The surface this binder covers is a glutamate-rich patch, made of one face of a helix and the loops beside it, on an anti-sigma factor antagonist from a Leptospiraceae bacterium. The binder is a 113-residue nanobody, numbered sequentially along its chain.

Target: MSSDFNEEAEILSVVIQSGELLAIRLNEDLKMENAPEFFEGFQQALEDTHSTVVVDFSRIRFVDSSGVGILLKCAHSIRNRGGRFRILGLSRALLSVFKLAGLLKIFEVMENEQAQKEYPALFE

Starting nanobody: QVQLVESGGGLVQPGRSLRLSCAASGYTRPFLLMAWYRQAPGKQRELVASIRLYGRTYYADSVKGRFTISRDNGKNTVYLQMNSLKPEDTAVYYCNVQAGQYWGQGTQVTVSS

Modelled complex:
Amino acid sequence: MSSDFNEEAEILSVVIQSGELLAIRLNEDLKMENAPEFFEGFQQALEDTHSTVVVDFSRIRFVDSSGVGILLKCAHSIRNRGGRFRILGLSRALLSVFKLAGLLKIFEVMENEQAQKEYPALFE
Amino acid sequence: QVQLVESGGGLVQPGRSLRLSCAASGYTRPFLLMAWYRQAPGKQRELVASIRLYGRTYYADSVKGRFTISRDNGKNTVYLQMNSLKPEDTAVYYCNVQAGQYWGQGTQVTVSS
């Protein structure tokens, strides 16, 4: 078996990048120190044909205000071109935080069961 | 198409230093992660070090404290400073970018008396 690159070494993984769909997975908590790097990775993965962006949070447990800010910036840019920005895989704790902050509707947060149906490639 | 060219390998005595360079072409934005791997005869290729766009680094335990990875984002170039070289560091060293998608041809490093 050849050794493989450690996908979790990057700040994000591109899981789906075809047709109108971009699906990315965050590999670490999103904070002030790394929010600009995430934004650069998002911009590099995004193509003009992508109309739906899905961000998978299943590997992270924390997002600070800078992280929320960068996510809002990403969501705004997608919606300005008529697209959809969706988040899935939130931990129970993060879901509660997003709910209290009024972010569930803004990010079109998906329940895990729905996410498995619509984006099975994100689940193994 | 992305092309990677390694340089800086050679034959050196134990305890000496070498600096490897890998220049990437065919891609205009900086890579999120650049890495060095190595493969010794009869062994599997192993990760030596990696560096993220904003400078966060990883080192294999066998090289930690002796090797330093760095990058120049303006030139899309990654470097590996290898100090206190040991015979066990003898290998072909490969540059890698974009999650294992692009590999260089390799540069030989030989450490022997």

All structures and outcomes here are computed from predicted interfaces, not measured. At the outset, CDR1 and CDR2 meet the target helix running from P36 to Q44, while L33 and A99 of the nanobody touch the target's N-terminal loop. Each step makes swaps in the parent, the best nanobody so far.

Step 1 makes L33R in CDR1, with Q98K and A99V in CDR3. L33 rests against target A9 and E10, Q98 only grazes E10, and A99 touches target F5 and makes a backbone hydrogen bond with E10. Predicted binding under these swaps is improved, and the variant becomes the parent.

The pose shifts. R33 hydrogen-bonds to the backbone of target E7 and touches E8, V99 lies along target E8, A9 and E10, and K98 stays peripheral. Binder L47 and Y58 now reach target E7, and binder R56 reaches F5. A broader hold on the acidic loop probably helps, though no single swap can take the credit.

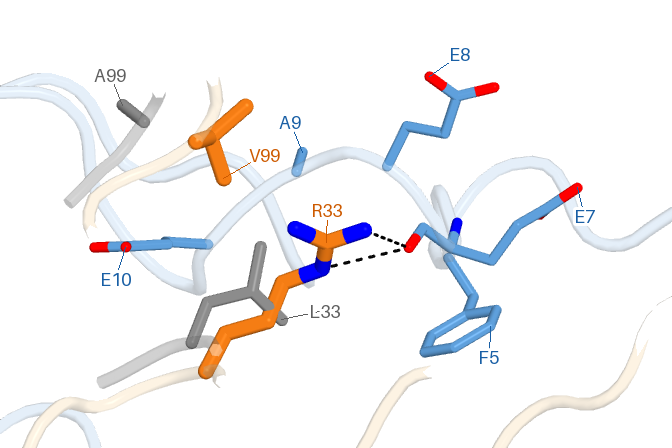
L33R and A99V beside target F5 and E7 to E10, with old side chains gray, new ones orange and target residues blue. These views use one predicted model apiece and draw its polar contacts as dashes; some don't hold up in repeat predictions, and the text doesn't count them.

Step 2 pairs P30N with R56K. P30 hydrogen-bonds through its backbone to target Q44, and R56, in CDR2, leans on target F5. Seemingly, the variant's modelled affinity is about the same as the parent's, and the parent stays. Both contacts survive, plausibly because a backbone bond needs no particular side chain and lysine keeps arginine's charge and much of its reach.

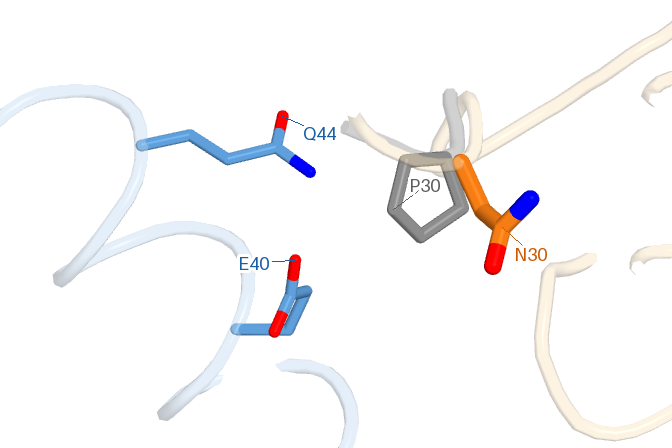
P30N near target E40 and Q44.

Step 3 combines Y58R and K98T. Y58, in CDR2, lies against target E7, while K98 merely brushes target E10 and Q44. Predicted affinity: greatly worsened. The variant has no reliable placement on the target, so there are no new contacts to read. Losing the tyrosine ring may matter more than losing a peripheral lysine, but the two are not separated.

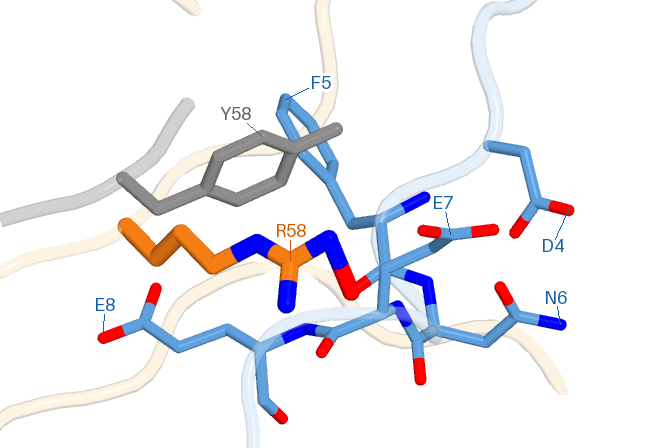
Y58R beside target D4 to E8.

Step 4 brings in R29K and L53I. R29, in CDR1, forms a salt bridge with target E40 and touches Q44, and L53, in CDR2, sits against E40. Binding under this pair is predicted to improve, and the variant is the new parent.

K29 gives up the salt bridge, but keeps touching target Q44 and hydrogen-bonds to its backbone. I53 contacts target E37 as well as E40. Isoleucine branches closer to the backbone than leucine, which may fit the aliphatic stems of these glutamates better, although either swap could be responsible.

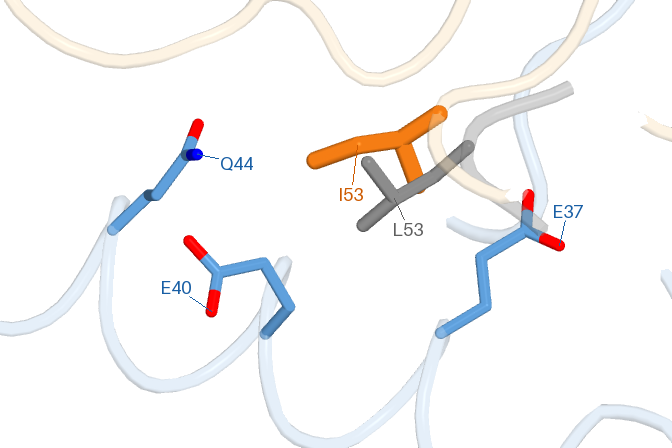
L53I near target E37, E40 and Q44.

Step 5 tries Y27P and Y54W. Y27, in CDR1, hydrogen-bonds to target Q44, and Y54, in CDR2, covers target P36 and E37. The variant's computed affinity appears lower than the parent's, so it is set aside.

P27 makes no lasting contact, and W54 trades target P36 for E40. Binder K29 loses its bond to the Q44 backbone and I53 loses E40. Binder R52 gains a bond to the backbone of target N6, but that seems not to offset a looser hold on the helix.

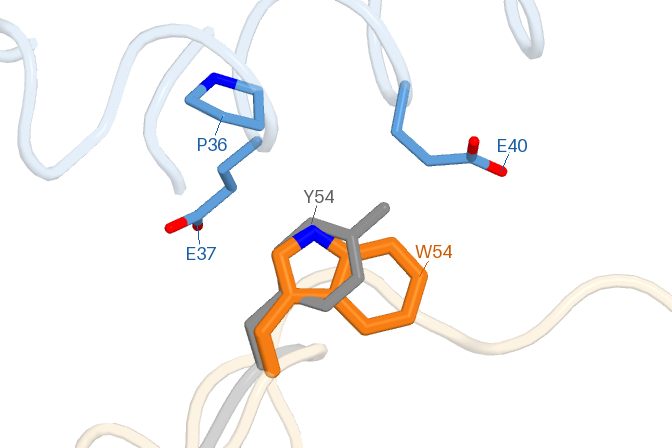
Y54W against target P36, E37 and E40.

Step 6 makes I53L and K98R. I53 spans target E37 and E40, while K98 is only just within reach of target E10. Modelled affinity: worsened. The restored leucine touches E40 alone, R98 is as marginal as the lysine, and binder K29 again loses its bond to the target Q44 backbone. This supports a preference for isoleucine at 53, with K98R as a remaining uncertainty.

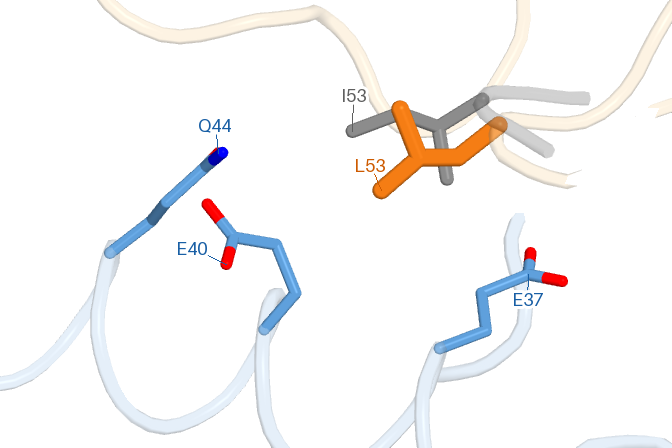
I53L near target E37, E40 and Q44.

Step 7 is the single swap I53F, at the same position against target E37 and E40. Predicted binding under I53F is severely impaired, and the swap is dropped. F53 keeps only E40. Further off, binder R33 loses contact with target E10, and binder R56 loses the salt bridge it makes with target E28 in the parent. The ring is probably too bulky here and disturbs how the neighbouring loops sit.

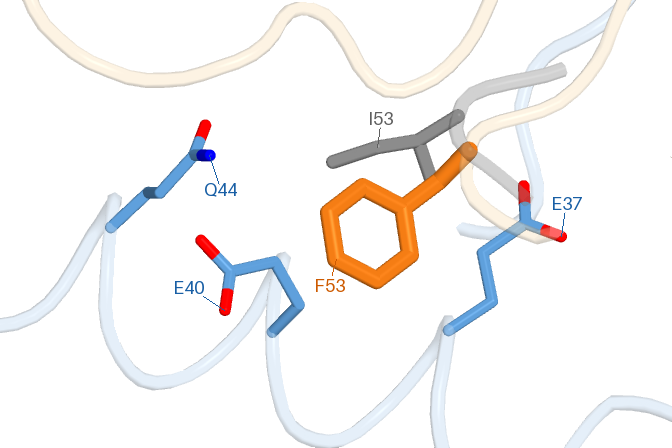
I53F near target E37, E40 and Q44.

Step 8 changes CDR2 with R52S, Y54G and Y58R. R52 forms salt bridges with target E28 and E37 and hydrogen-bonds to the backbone of A9. Y54 covers target P36 and E37, and Y58 touches target E7. Expected affinity falls far below the parent's, and the model cannot settle on a binding position. Removing both rings along with a well-connected arginine probably strips away too much, though each swap's share is unknown.

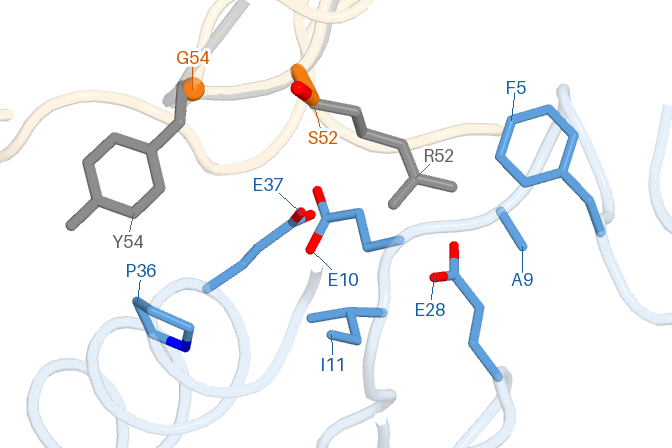
R52S and Y54G laid onto the parent's pose, near target A9, E28, P36 and E37.

Step 9 introduces L32F, R33K and Y58G. L32, in CDR1, sits on target E40 and G41. R33 bonds to the backbone of target E7 and touches E8 and E10, and Y58 rests on E7. Computed affinity: much worsened. Again no dependable complex emerges. Phenylalanine might crowd the helix, lysine has fewer ways to hydrogen-bond than arginine, and glycine leaves nothing to cover E7; any of these could contribute.

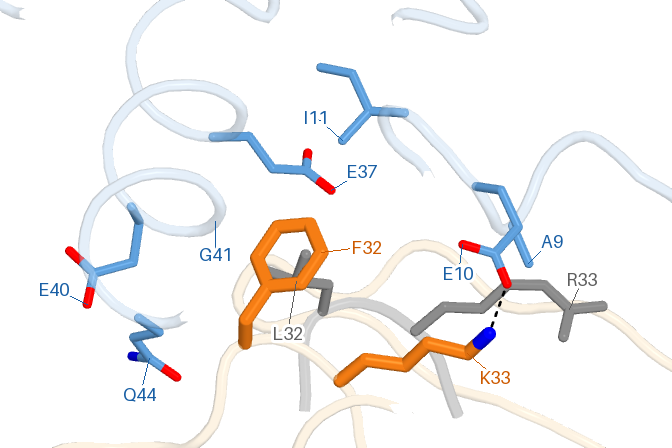
L32F and R33K near target A9, E10, E40 and G41.

Step 10 makes P30V alone. The proline's contact is its backbone hydrogen bond to target Q44. Modelled binding under P30V is improved, and this variant takes over as the parent.

V30 keeps the same bond, and the gains appear elsewhere. Binder R52 bonds to the backbone of target N6, binder R56 forms a salt bridge with target E7, and binder V99 makes a backbone bond with target E10, although R33 lets go of E10. Valine may let CDR1 settle in a way that seats the other loops better, but its own contact does not explain the gain.

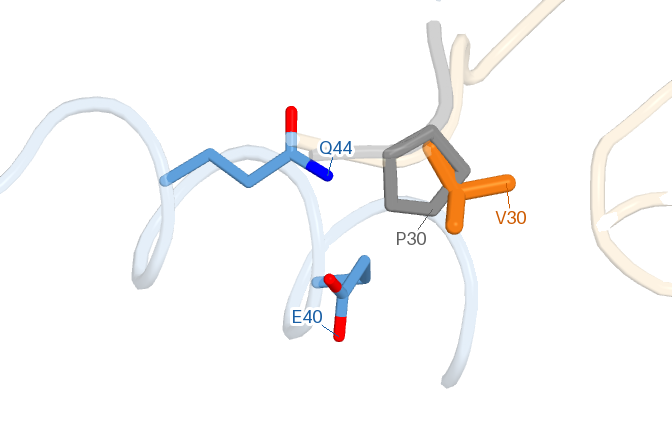
P30V near target E40 and Q44.

Step 11 tests R52N. R52 now links the backbones of target N6 and A9 to the carboxylates of E28 and E37. The variant's predicted affinity is far lower than the parent's, and its placement becomes too uncertain to interpret. Asparagine can hydrogen-bond, but it is short and neutral, so it presumably cannot tie these acidic segments together.

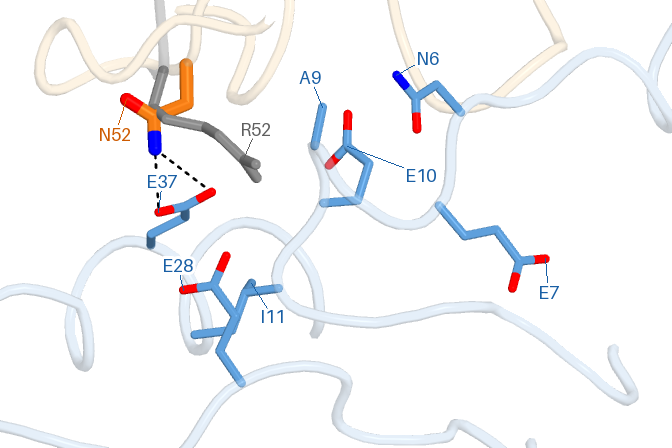
R52N among target N6, A9, E28 and E37.

Step 12 is L32R, replacing the leucine that lies over target E40 and G41. Expected affinity: sharply worsened. The nanobody adopts a different pose, with R32 touching target E8 and A9 and bonding to the E8 backbone. Glycine leaves a patch of helix exposed that likely suits a moderately sized hydrophobic side chain. An acidic target does not seem to welcome positive charge everywhere.

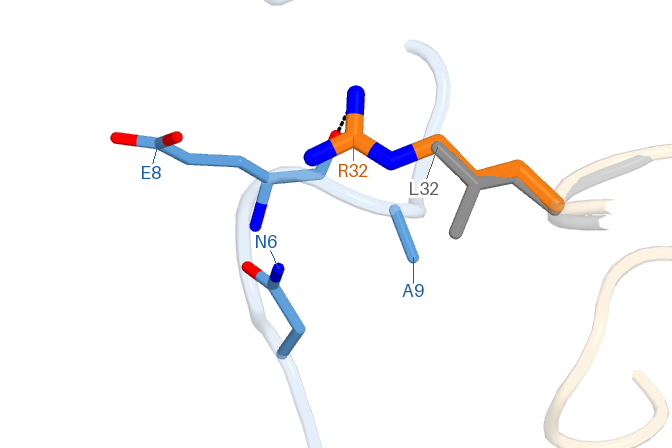
L32R near target N6, E8 and A9, with the old binder laid onto the new pose.

Step 13 groups L32T, R33G and R56Y. L32 covers target E40 and G41, R33 holds the target E7 backbone and touches E8, and R56 lies on target F5 while forming salt bridges with E7 and E28. Predicted binding under these swaps is heavily impaired, with no trustworthy pose. Both arginines leave the acidic surface as the helix contact becomes smaller and more polar, so the cause cannot be narrowed to one position.

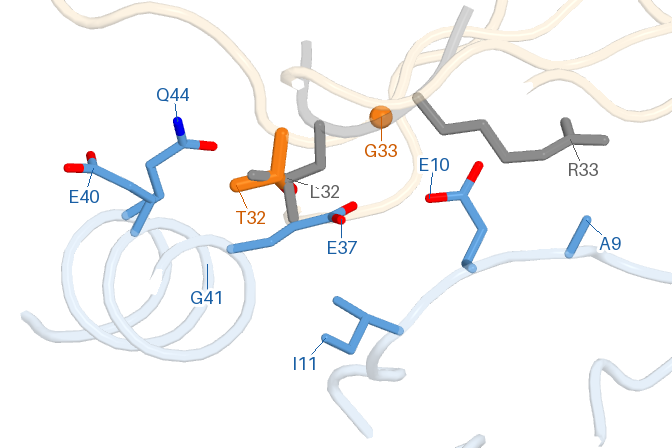
L32T and R33G near target A9, E10, E40 and G41.

Step 14 makes V30S, R56Y and Y58R. V30 has its backbone bond to target Q44, R56 engages target F5, E7 and E28, and Y58 lies against E7. Modelled affinity appears lower than the parent's, and the parent is kept.

S30 retains the backbone bond, while Y56 touches target E33 in place of its old partners. R58 reaches target F5 and forms a salt bridge with E8, which also bonds to binder R33 and S50. Meanwhile, binder R33 and L47 lose target E7, and R52 loses N6. The new bonds to E8 apparently do not repay the lost network around E7.

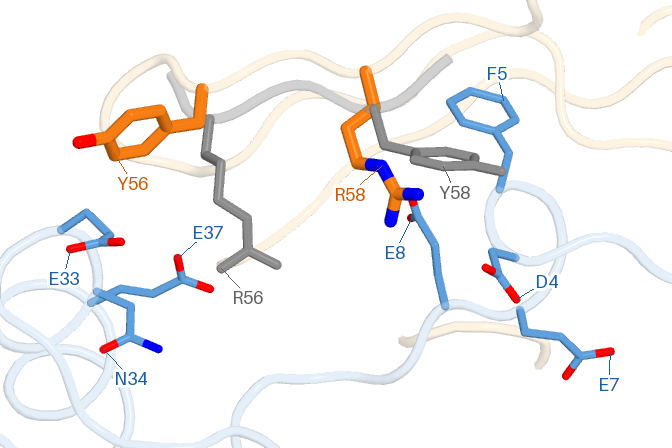
R56Y and Y58R near target F5, E7, E8 and E33.

Step 15 tries R52F, replacing the arginine that holds target N6, A9, E28 and E37. Computed affinity: greatly worsened. F52 rests against target F5 and E37 but can make none of the arginine's polar bonds. Binder Y54 finds a hydrogen bond to target E40 and R56 trades E7 for E37, while binder V99 loses target E8 and its backbone bond to E10. Together with R52N, this suggests that neither bulk nor polarity alone replaces a long, charged hydrogen-bond donor.

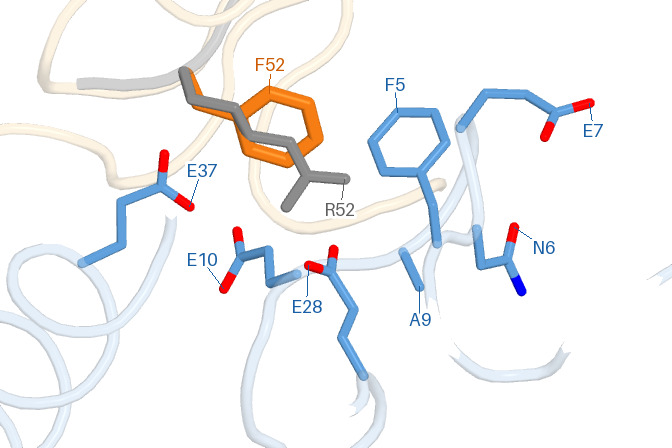
R52F among target F5, N6, A9, E28 and E37.

Step 16 combines Y54L, R56F and Y58Q. Y54 covers target P36, E37 and E40, R56 engages target F5, E7 and E28, and Y58 touches E7. Predicted binding under these swaps is badly impaired.

L54 keeps target P36 and E37, and Q58 keeps E7, but F56 moves to target E33, as Y56 did. Binder R52 loses its bonds to the N6 and A9 backbones, and L47 loses E7. The missing charge at 56 is a plausible cause, though the tyrosine swaps may add to it.

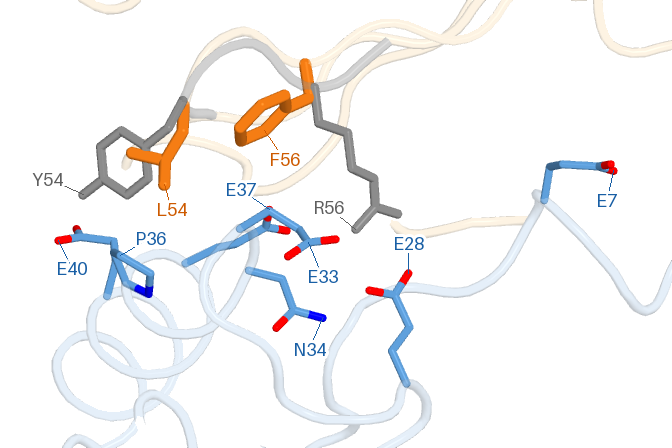
Y54L and R56F near target E7, E28, E33, P36 and E37.

The best design overall is the parent from step 10, carrying R29K, P30V, L33R, L53I, Q98K and A99V. Its interface is modelled with confidence, and its predicted binding is far better than the start's.

Final nanobody: QVQLVESGGGLVQPGRSLRLSCAASGYTKVFLRMAWYRQAPGKQRELVASIRIYGRTYYADSVKGRFTISRDNGKNTVYLQMNSLKPEDTAVYYCNVKVGQYWGQGTQVTVSS

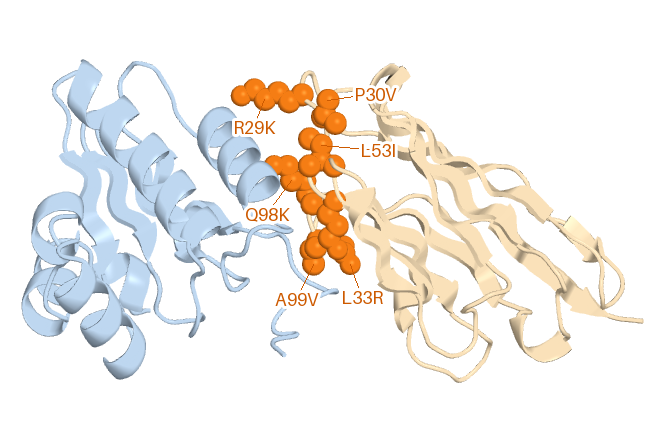
The final complex, target pale blue and binder pale orange, with side chains that differ from the start as orange spheres.

The predictions favor a binder that holds the target's acidic loops and helix together, using well-placed arginines. The clearest case is binder R52, which joins target E28 and E37 to the N6 and A9 backbones. Binder R56 adds salt bridges to target E7 and E28, and R33 holds the E7 backbone. Binder L47, Y58 and V99 supply close packing along target E7 to E10.

On the helix, the models prefer moderately sized aliphatic side chains: L32 over target E40 and G41, and I53 against E37 and E40, with the ring of binder Y54 covering target P36. Binder Y27 and K29 hydrogen-bond to target Q44, as does the backbone at position 30, where valine does better than proline.

The swaps the predictions most clearly disfavor are asparagine or phenylalanine at binder position 52, arginine at 32 and phenylalanine at 53. Aromatic residues at 56 and replacements for Y58 also merit caution, since every variant carrying one fares worse, though always alongside other swaps.